Designing an antibody against the sulfur carrier protein ThiS

This site on ThiS, a sulfur carrier protein from Actinomycetes, poses a problem of mixed chemistry. Its strands and an adjoining helix offer small nonpolar side chains, interspersed with threonines, asparagines and an aspartate. A binder has to cover the oily surface while compensating polar groups for the water they lose. All structures and binding effects here come from computation, not measurement, and may be mistaken.

Target sequence: MSRMQLVVNAVTADVDDAATIADVVRDLAGIAEPRGVAVALNGAVVPKASWAETRPADGDTIDVLTAVQGG

Starting antibody Fv: VH: QVQLVQSGAEVKKPGSSVKVSCKASGYTFSNFPISWVRQAPGQGLEYLGIIVPFFDRANYNEKFKGRVTITADKSTSTAYMELSSLRSEDTAVYYCARLSSLLMPGYNEVDVWGQGTMVTVSS VL: DVVMTQSPLSLPVTLGQPASISCRSSQSLLRSNGKNSLYWFQQRPGQSPRRLIYEASNRASGVPDRFSGSGSGTDFTLKISRVEAEDVGVYYCMQDLKGHETFGQGTKLEIK

Modelled complex:
Amino acid sequence: MSRMQLVVNAVTADVDDAATIADVVRDLAGIAEPRGVAVALNGAVVPKASWAETRPADGDTIDVLTAVQGG
Amino acid sequence: QVQLVQSGAEVKKPGSSVKVSCKASGYTFSNFPISWVRQAPGQGLEYLGIIVPFFDRANYNEKFKGRVTITADKSTSTAYMELSSLRSEDTAVYYCARLSSLLMPGYNEVDVWGQGTMVTVSS
Amino acid sequence: DVVMTQSPLSLPVTLGQPASISCRSSQSLLRSNGKNSLYWFQQRPGQSPRRLIYEASNRASGVPDRFSGSGSGTDFTLKISRVEAEDVGVYYCMQDLKGHETFGQGTKLEIK
Repeated sequence: MSRMQLVVNAVTADVDDAATIADVVRDLAGIAEPRGVAVALNGAVVPKASWAETRPADGDTIDVLTAVQGG
Repeated sequence: QVQLVQSGAEVKKPGSSVKVSCKASGYTFSNFPISWVRQAPGQGLEYLGIIVPFFDRANYNEKFKGRVTITADKSTSTAYMELSSLRSEDTAVYYCARLSSLLMPGYNEVDVWGQGTMVTVSS
Repeated sequence: DVVMTQSPLSLPVTLGQPASISCRSSQSLLRSNGKNSLYWFQQRPGQSPRRLIYEASNRASGVPDRFSGSGSGTDFTLKISRVEAEDVGVYYCMQDLKGHETFGQGTKLEIK
């Protein structure tokens, strides 16, 4: 299985090179139904409706963020 | 104001372990990675590892060969670094720091270092 | 791993004169969004490091105008236009491309 390396919230992760944003959120966060989660790919927000269809490339940066009160 | 406040200085014997805490305030703890960096007396900065609390995922500098464990407690907004099998060359000031850039707009405004924790390893 | 190489490692400077520190990376630090993952830190004697420059050229809040950063890709420079006594310390470049932080060796700036 080919692997690619992503940077997710500034920490590297090795994933299947066919992984989608949906796969990244599910597999790294351990959340089957992510609520209140925003994702950016290389600084561009990816709408939740697009997560299953969006495939990052090797070396891409993904930010996964929760909406929380404060900070 | 973003702050990282570390636990106090420690004196340890060779072969033991040390666990340093790093309490964060002033920002959404779970979203930002915290790096651990040390500095032996008179030496430069050396990266130990990093944790993203949201994912509870850590990566480590291979130089330490599994002697370092980095964890986070989201409920207390506190990160921890534990270094085991201590040797005299582990004598250093240990820092936690929020150094990494997130690319999402508005999330890369402040980087901060903790005040440092001196760990002395001596017989 | 990305290797960061600073020069010089020791930099004696006369007060009021300019100083320049070079940092070279073994790989390009340019991200796909056009920004470089390169930072400069200052560590005064007895203190924690502090950020001077982020994304190669942006001064952090509270950093005097006499500090500037430049460069892109693999070659970066920190300049101090007029060195003051408070600038004594060790300067580090750092990269965080792909989450693997590495630091340069440090440049010790001293007043001669």

Numbering is sequential along each chain, and binder residues are marked VH or VL. The starting design is the current lead until a variant replaces it.

Problem 1. What does VH Y27→F + VH N31→P + VL S32→A do?

Solution. Predicted affinity decreases sharply, and the variant cannot be placed reliably. In the current lead, VH N31 hydrogen-bonds to target N9 and T66, and VL S32 to target N42, while VH Y27 has no stable contact. Proline and alanine side chains cannot form hydrogen bonds, which may contribute.

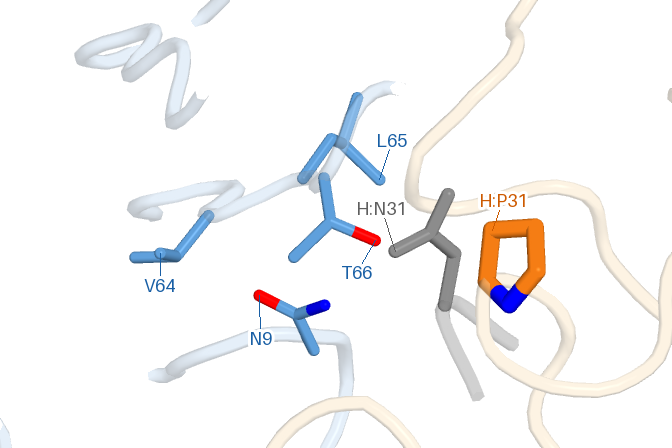
VH N31→P overlaid on the earlier pose near target N9, L65 and T66, with the old side chain gray, the new one orange and target residues blue. Dashes in these pictures mark polar contacts in a single prediction; only those that persist from model to model count as bonds in the text.

Problem 2. How does VH V52→S + VH F55→L + VH N59→K fare?

Solution. It is predicted to bind much more tightly and becomes the current lead. VH L55 keeps the phenylalanine's contacts with target V8, L28 and A29 but gives up N9 and V64, while VH F54 gains target L65. VH S52 only grazes target N9 and V11, where valine packed, and VH K59 loses the hydrogen bond to target T12. Smaller side chains at VH 52 and 55 may let the loop settle better, though neither is tested alone.

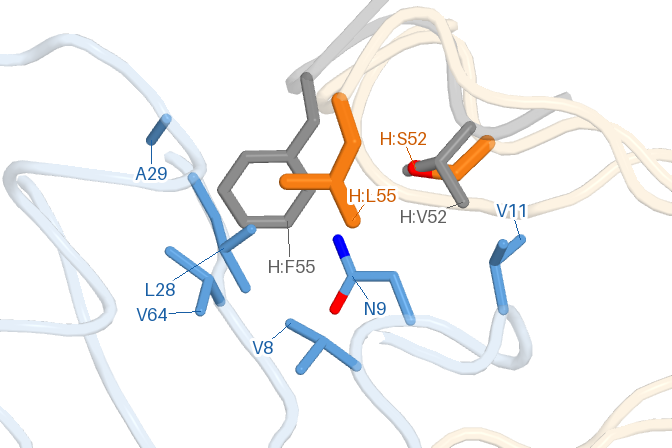
VH F55→L + VH V52→S with target V8, N9, V11, L28 and A29.

Problem 3. What follows from VH L102→D + VH P105→S?

Solution. The modelled interface deteriorates greatly. VH L102 lay against target N9 and D63, and VH P105 brushed target G43; neither replacement holds a contact. VH L103 also loses its packing and its backbone hydrogen bond to target D63. Repulsion between the new aspartate and target D63 is a plausible cause.

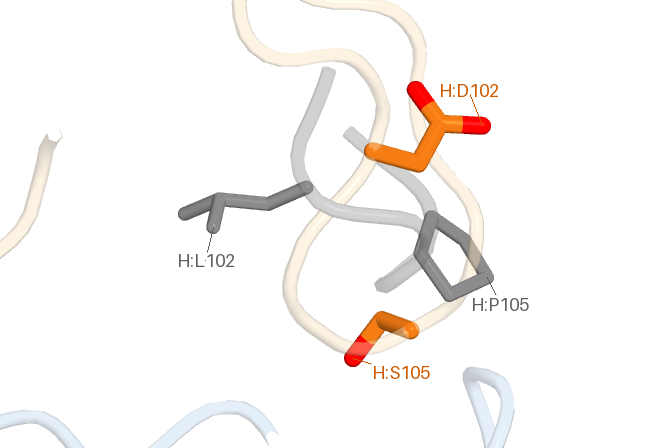
VH L102→D + VH P105→S, with the earlier binder overlaid on the variant's pose.

Problem 4. What is the effect of VH N31→L + VH I50→L + VL R31→N?

Solution. The combination is predicted to be highly damaging, and no dependable pose emerges. Leucine lacks the amide of VH N31, which bonded to the target T66 backbone, and asparagine may be too short to replace the bond from VL R31 to target T61. VH I50 had only glancing contacts. The blame cannot be apportioned.

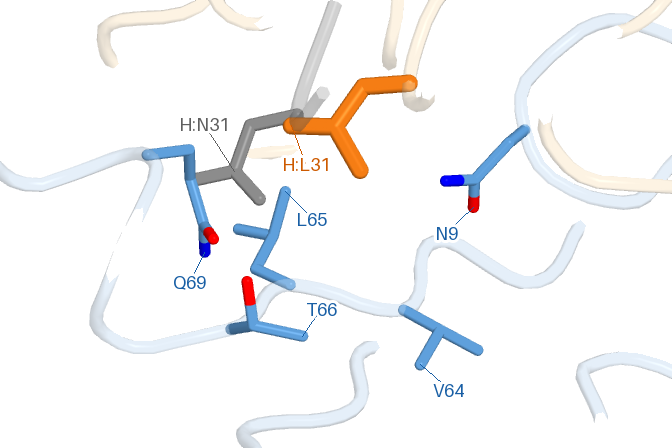
VH N31→L with target N9, L65, T66 and Q69.

Problem 5. How does VH P105→H + VL S32→H compare with the current lead?

Solution. It is predicted to bind far more weakly, in a different pose. VL S32 hydrogen-bonded to target N42 and D60, whereas its replacement merely skims target M1 and S2. VH 105 leaves target G43 to bond with target D27, apparently a poor exchange for the earlier arrangement.

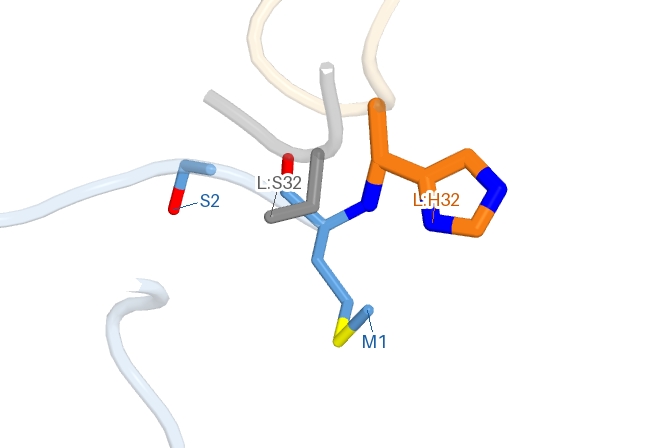
VL S32→H near target M1 and S2, with the earlier binder overlaid on the variant's pose.

Problem 6. What happens with VH L102→V + VH L103→Q + VL R31→E?

Solution. A large decrease in predicted affinity results. VH V102 packs against target D63 and L65, but VH Q103 abandons target N42 and T61, and VH 103 and 104 both lose their backbone bonds to target D63. VL E31 drops the hydrogen bond to target T61. The leucine at VH 103 may help hold the loop in bonding position.

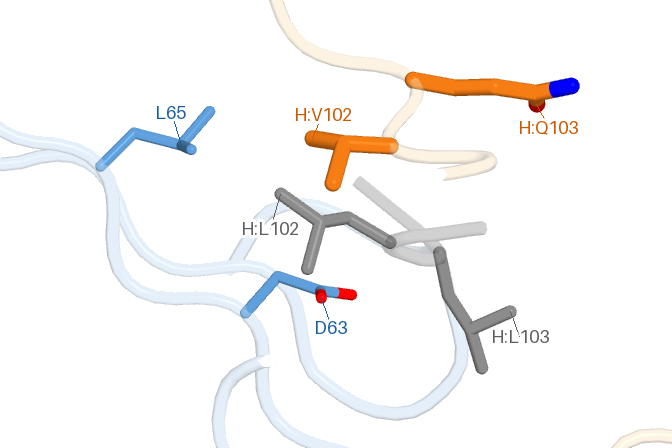
VH L103→Q + VH L102→V near target D63 and L65, with the earlier binder overlaid on the variant's pose.

Problem 7. Where does VH F54→R + VH L55→V + VH L102→F rank?

Solution. It is predicted to be strongly deleterious, and its placement is uncertain. VH F54 and L55 covered a nonpolar patch including target V8, L28, A29 and V64, which probably suits a charged arginine poorly. Valine shortens the reach there, and VH F102 might crowd target N9 and D63.

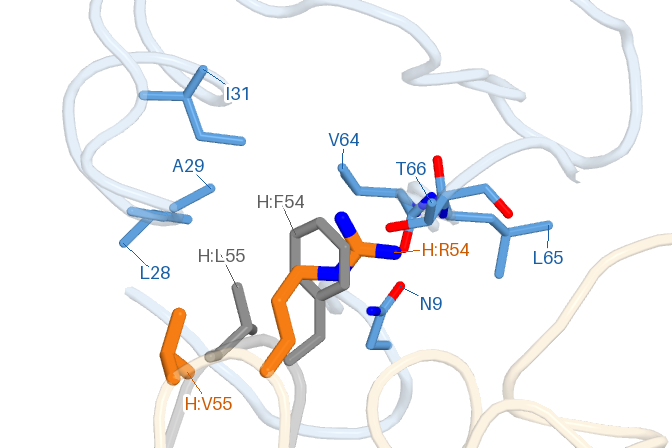
VH F54→R + VH L55→V overlaid on the earlier pose near target L28, A29, I31 and V64.

Problem 8. What comes of VH N31→Q + VH K59→S + VH M104→V?

Solution. The set is predicted to be roughly neutral, so the current lead stays. VH V104 loses methionine's reach to target A38, V39 and A40 but retains packing against D63 and L65 and the backbone bond to D63. VH Q31 bonds to target T66, while VH S59 loosens from target V11. Keeping the chemical character of VH 31 and 104 may be enough.

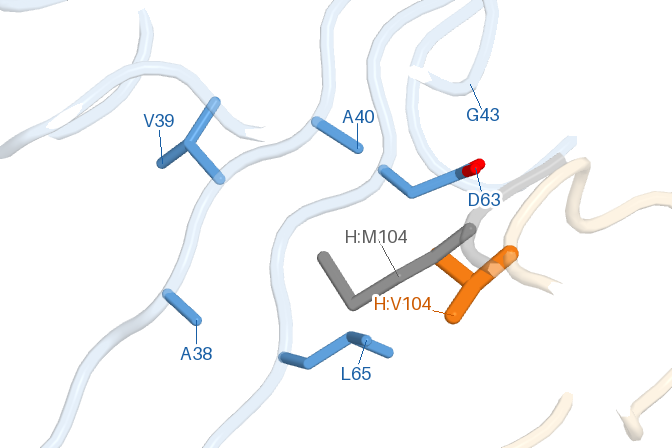
VH M104→V with target A38, V39, A40, D63 and L65.

Problem 9. What does VH M104→S do alone?

Solution. Predicted affinity decreases. Serine keeps none of methionine's contacts, even the backbone bond to target D63, and VH L103 and Y107 lose packing too. Since valine kept that bond, a nonpolar side chain here seems to anchor the surrounding loop.

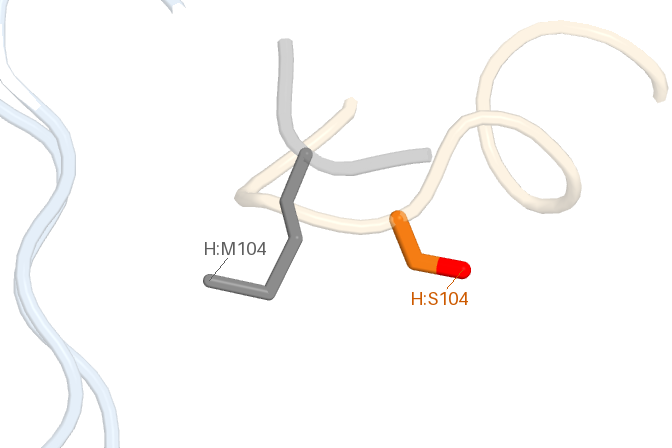
VH M104→S, with the earlier binder overlaid on the variant's pose.

Problem 10. How does VH K59→N fare?

Solution. Predicted affinity increases, and this return to the starting residue is carried forward. Like lysine, asparagine rests against target V11, but it also hydrogen-bonds to both the backbone and side chain of target T12. Its short amide appears well matched to this strand. The gain in trial 2 therefore probably came from VH 52, VH 55 or both.

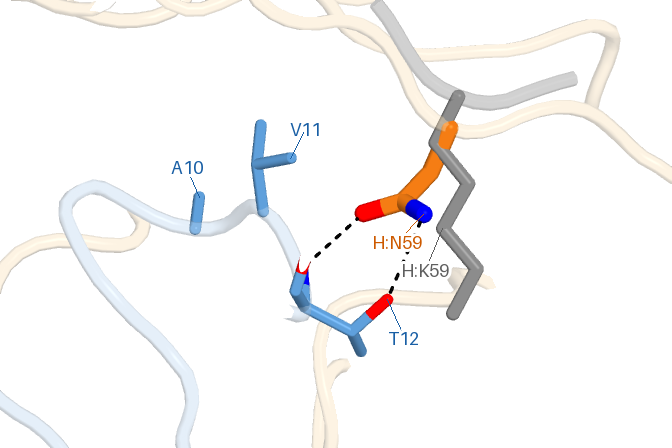
VH K59→N with target A10, V11 and T12.

Problem 11. What is the result of VH R57→W + VH L102→K?

Solution. The variant is predicted to bind more weakly and adopts another pose. VH R57 lightly touched target V11, T12, A13 and L28; tryptophan instead meets target A29, P34, V37 and T66. VH K102 gives up leucine's packing against target N9 and D63. With the whole binder repositioned, neither substitution can be judged separately.

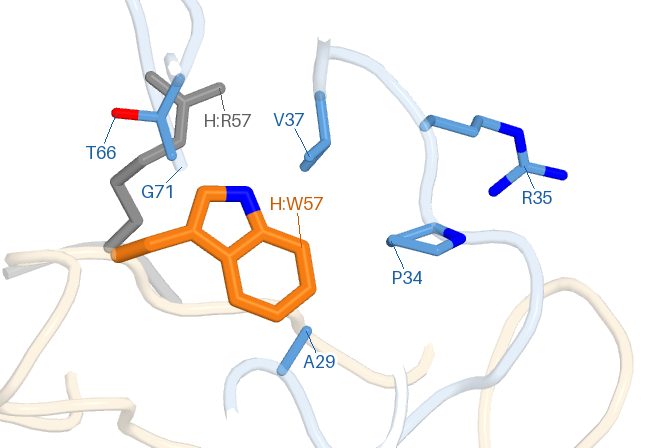
VH R57→W near target A29, P34, V37 and T66, with the earlier binder overlaid on the variant's pose.

Problem 12. What follows from VH F54→L + VH M104→N?

Solution. The modelled interface deteriorates. VH L54 keeps target A29 and V64, exchanging I31 and L65 for T66. VH N104 makes no lasting contact, and VH Y107 lets go of target L65. The resemblance to trial 9 points to the polar residue at VH 104 as the likelier cause.

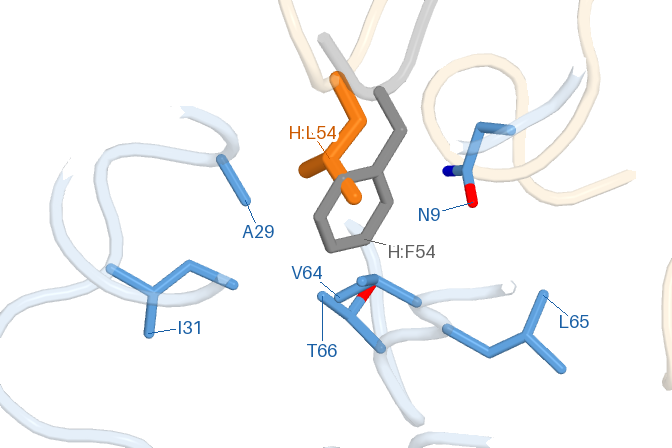
VH F54→L with target A29, I31, V64, L65 and T66.

Problem 13. How does VH L103→F + VH M104→G + VH V110→D perform?

Solution. It is predicted to be severely damaging. The pose shifts, and VH F103 leaves target N42 and T61 for methionine's former site around target A38, A40 and L65. VH G104 scarcely reaches target D63, and VH 110 has no stable contact before or after. One aromatic ring may be unable to do the work of both aliphatic side chains.

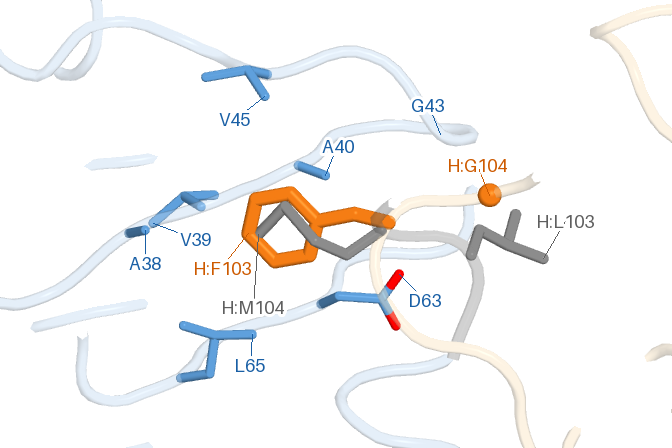
VH L103→F + VH M104→G with target A38, A40, V45, D63 and L65.

Problem 14. What happens with VH I50→Y + VH Y107→K + VL G99→L?

Solution. Predicted affinity decreases steeply, leaving no trustworthy pose to explain why. VH I50 and VL G99 both sat lightly against target A10, so larger residues might crowd it. Lysine also removes the VH Y107 ring that covered target L65.

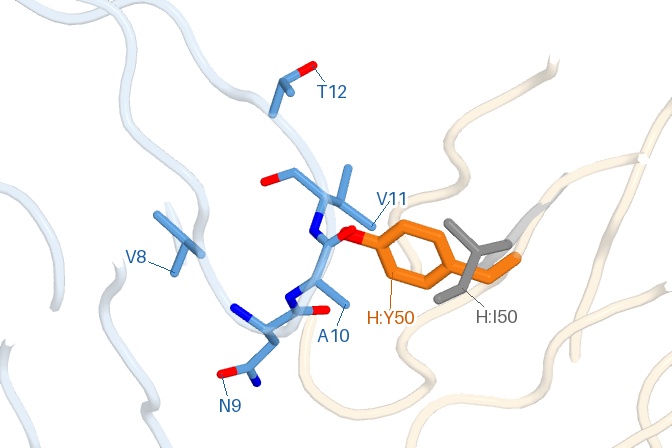
VH I50→Y overlaid on the earlier pose near target N9, A10, V11 and T12.

Problem 15. What is the effect of VH T28→Y + VH F54→L?

Solution. The pair is predicted to be beneficial and joins the current lead. VH 28 stays peripheral, brushing target Q69 instead of V68 and G70. VH L54 keeps target A29 and V64 while releasing I31 and L65, and VH R57 now packs against target V11 and A13. The loop may seat better with leucine, as the A13 contact also appeared in trial 12, but neither substitution is isolated.

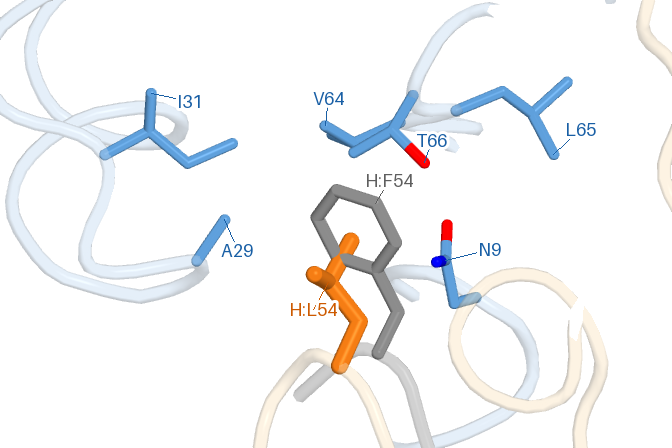
VH F54→L with target N9, A29, I31, V64 and L65.

Problem 16. What does VH M104→K do alone?

Solution. This substitution is predicted to be deleterious. Lysine only grazes target D63, losing methionine's packing and backbone bond, and VH Y107 loses target L65. Although an acid is nearby, a charge appears ill suited to the nonpolar surface of target A38, V39 and A40.

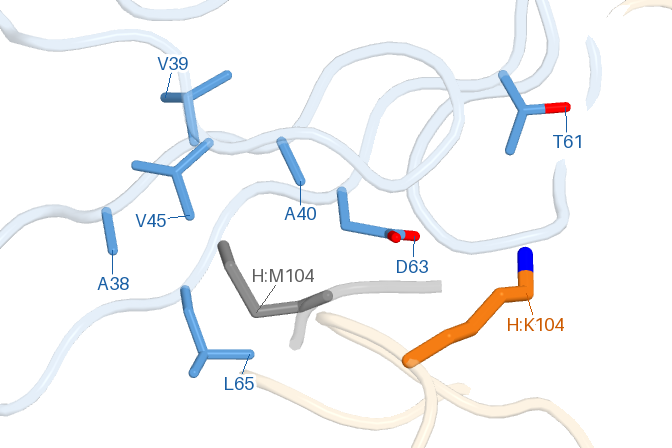
VH M104→K with target A38, V39, A40, D63 and L65.

Problem 17. How does VH R57→S + VH P105→L compare?

Solution. The modelled interface deteriorates markedly. VH S57 loses arginine's packing against target V11 and A13, and VH S52 and L54 also shed contacts. VH L105 reaches target L65, which VH Y107 vacates. Lost reach at VH 57 and lost proline rigidity could both contribute.

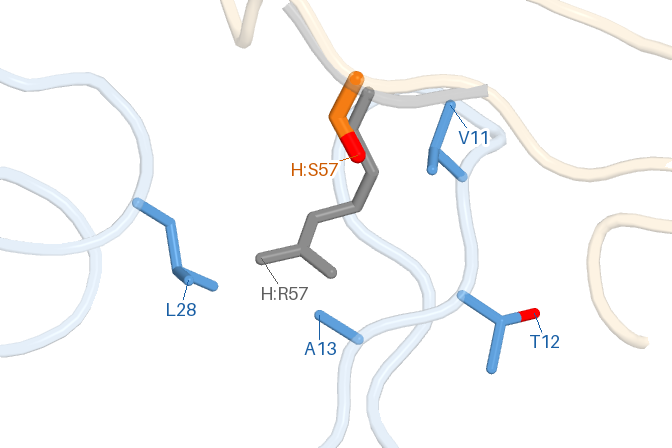
VH R57→S with target V11, T12, A13 and L28.

The best design overall comes from trial 15. It differs from the start by VH T28→Y + VH V52→S + VH F54→L + VH F55→L and is predicted to bind much more tightly, with a confidently modelled interface.

Final sequence: VH: QVQLVQSGAEVKKPGSSVKVSCKASGYYFSNFPISWVRQAPGQGLEYLGIISPLLDRANYNEKFKGRVTITADKSTSTAYMELSSLRSEDTAVYYCARLSSLLMPGYNEVDVWGQGTMVTVSS VL: DVVMTQSPLSLPVTLGQPASISCRSSQSLLRSNGKNSLYWFQQRPGQSPRRLIYEASNRASGVPDRFSGSGSGTDFTLKISRVEAEDVGVYYCMQDLKGHETFGQGTKLEIK

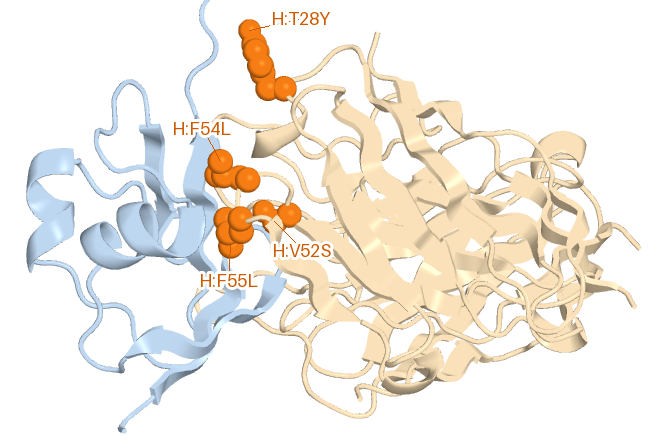
The final complex, with the target pale blue, the binder pale orange and side chains that differ from the start as orange spheres.

The predictions favor a nonpolar run at VH L102, L103 and M104, with backbone hydrogen bonds from the latter two to target D63 and with VH Y107 against target L65. The evidence is clearest at VH 104, where serine and lysine each lower predicted affinity, while valine appears tolerated in combination. Leucines at VH 54 and 55 suit target V8, L28, A29 and V64, alongside a small VH S52 and a long VH R57. Hydrogen bonds complete the interface: VH N59 to target T12 and, with less direct support, VH N31 to target T66 and VL R31 to target T61. The models argue against polar or charged side chains at VH 104 and, from combined substitutions only, against them at VH 54, 102 and 103, and against replacing VH P105.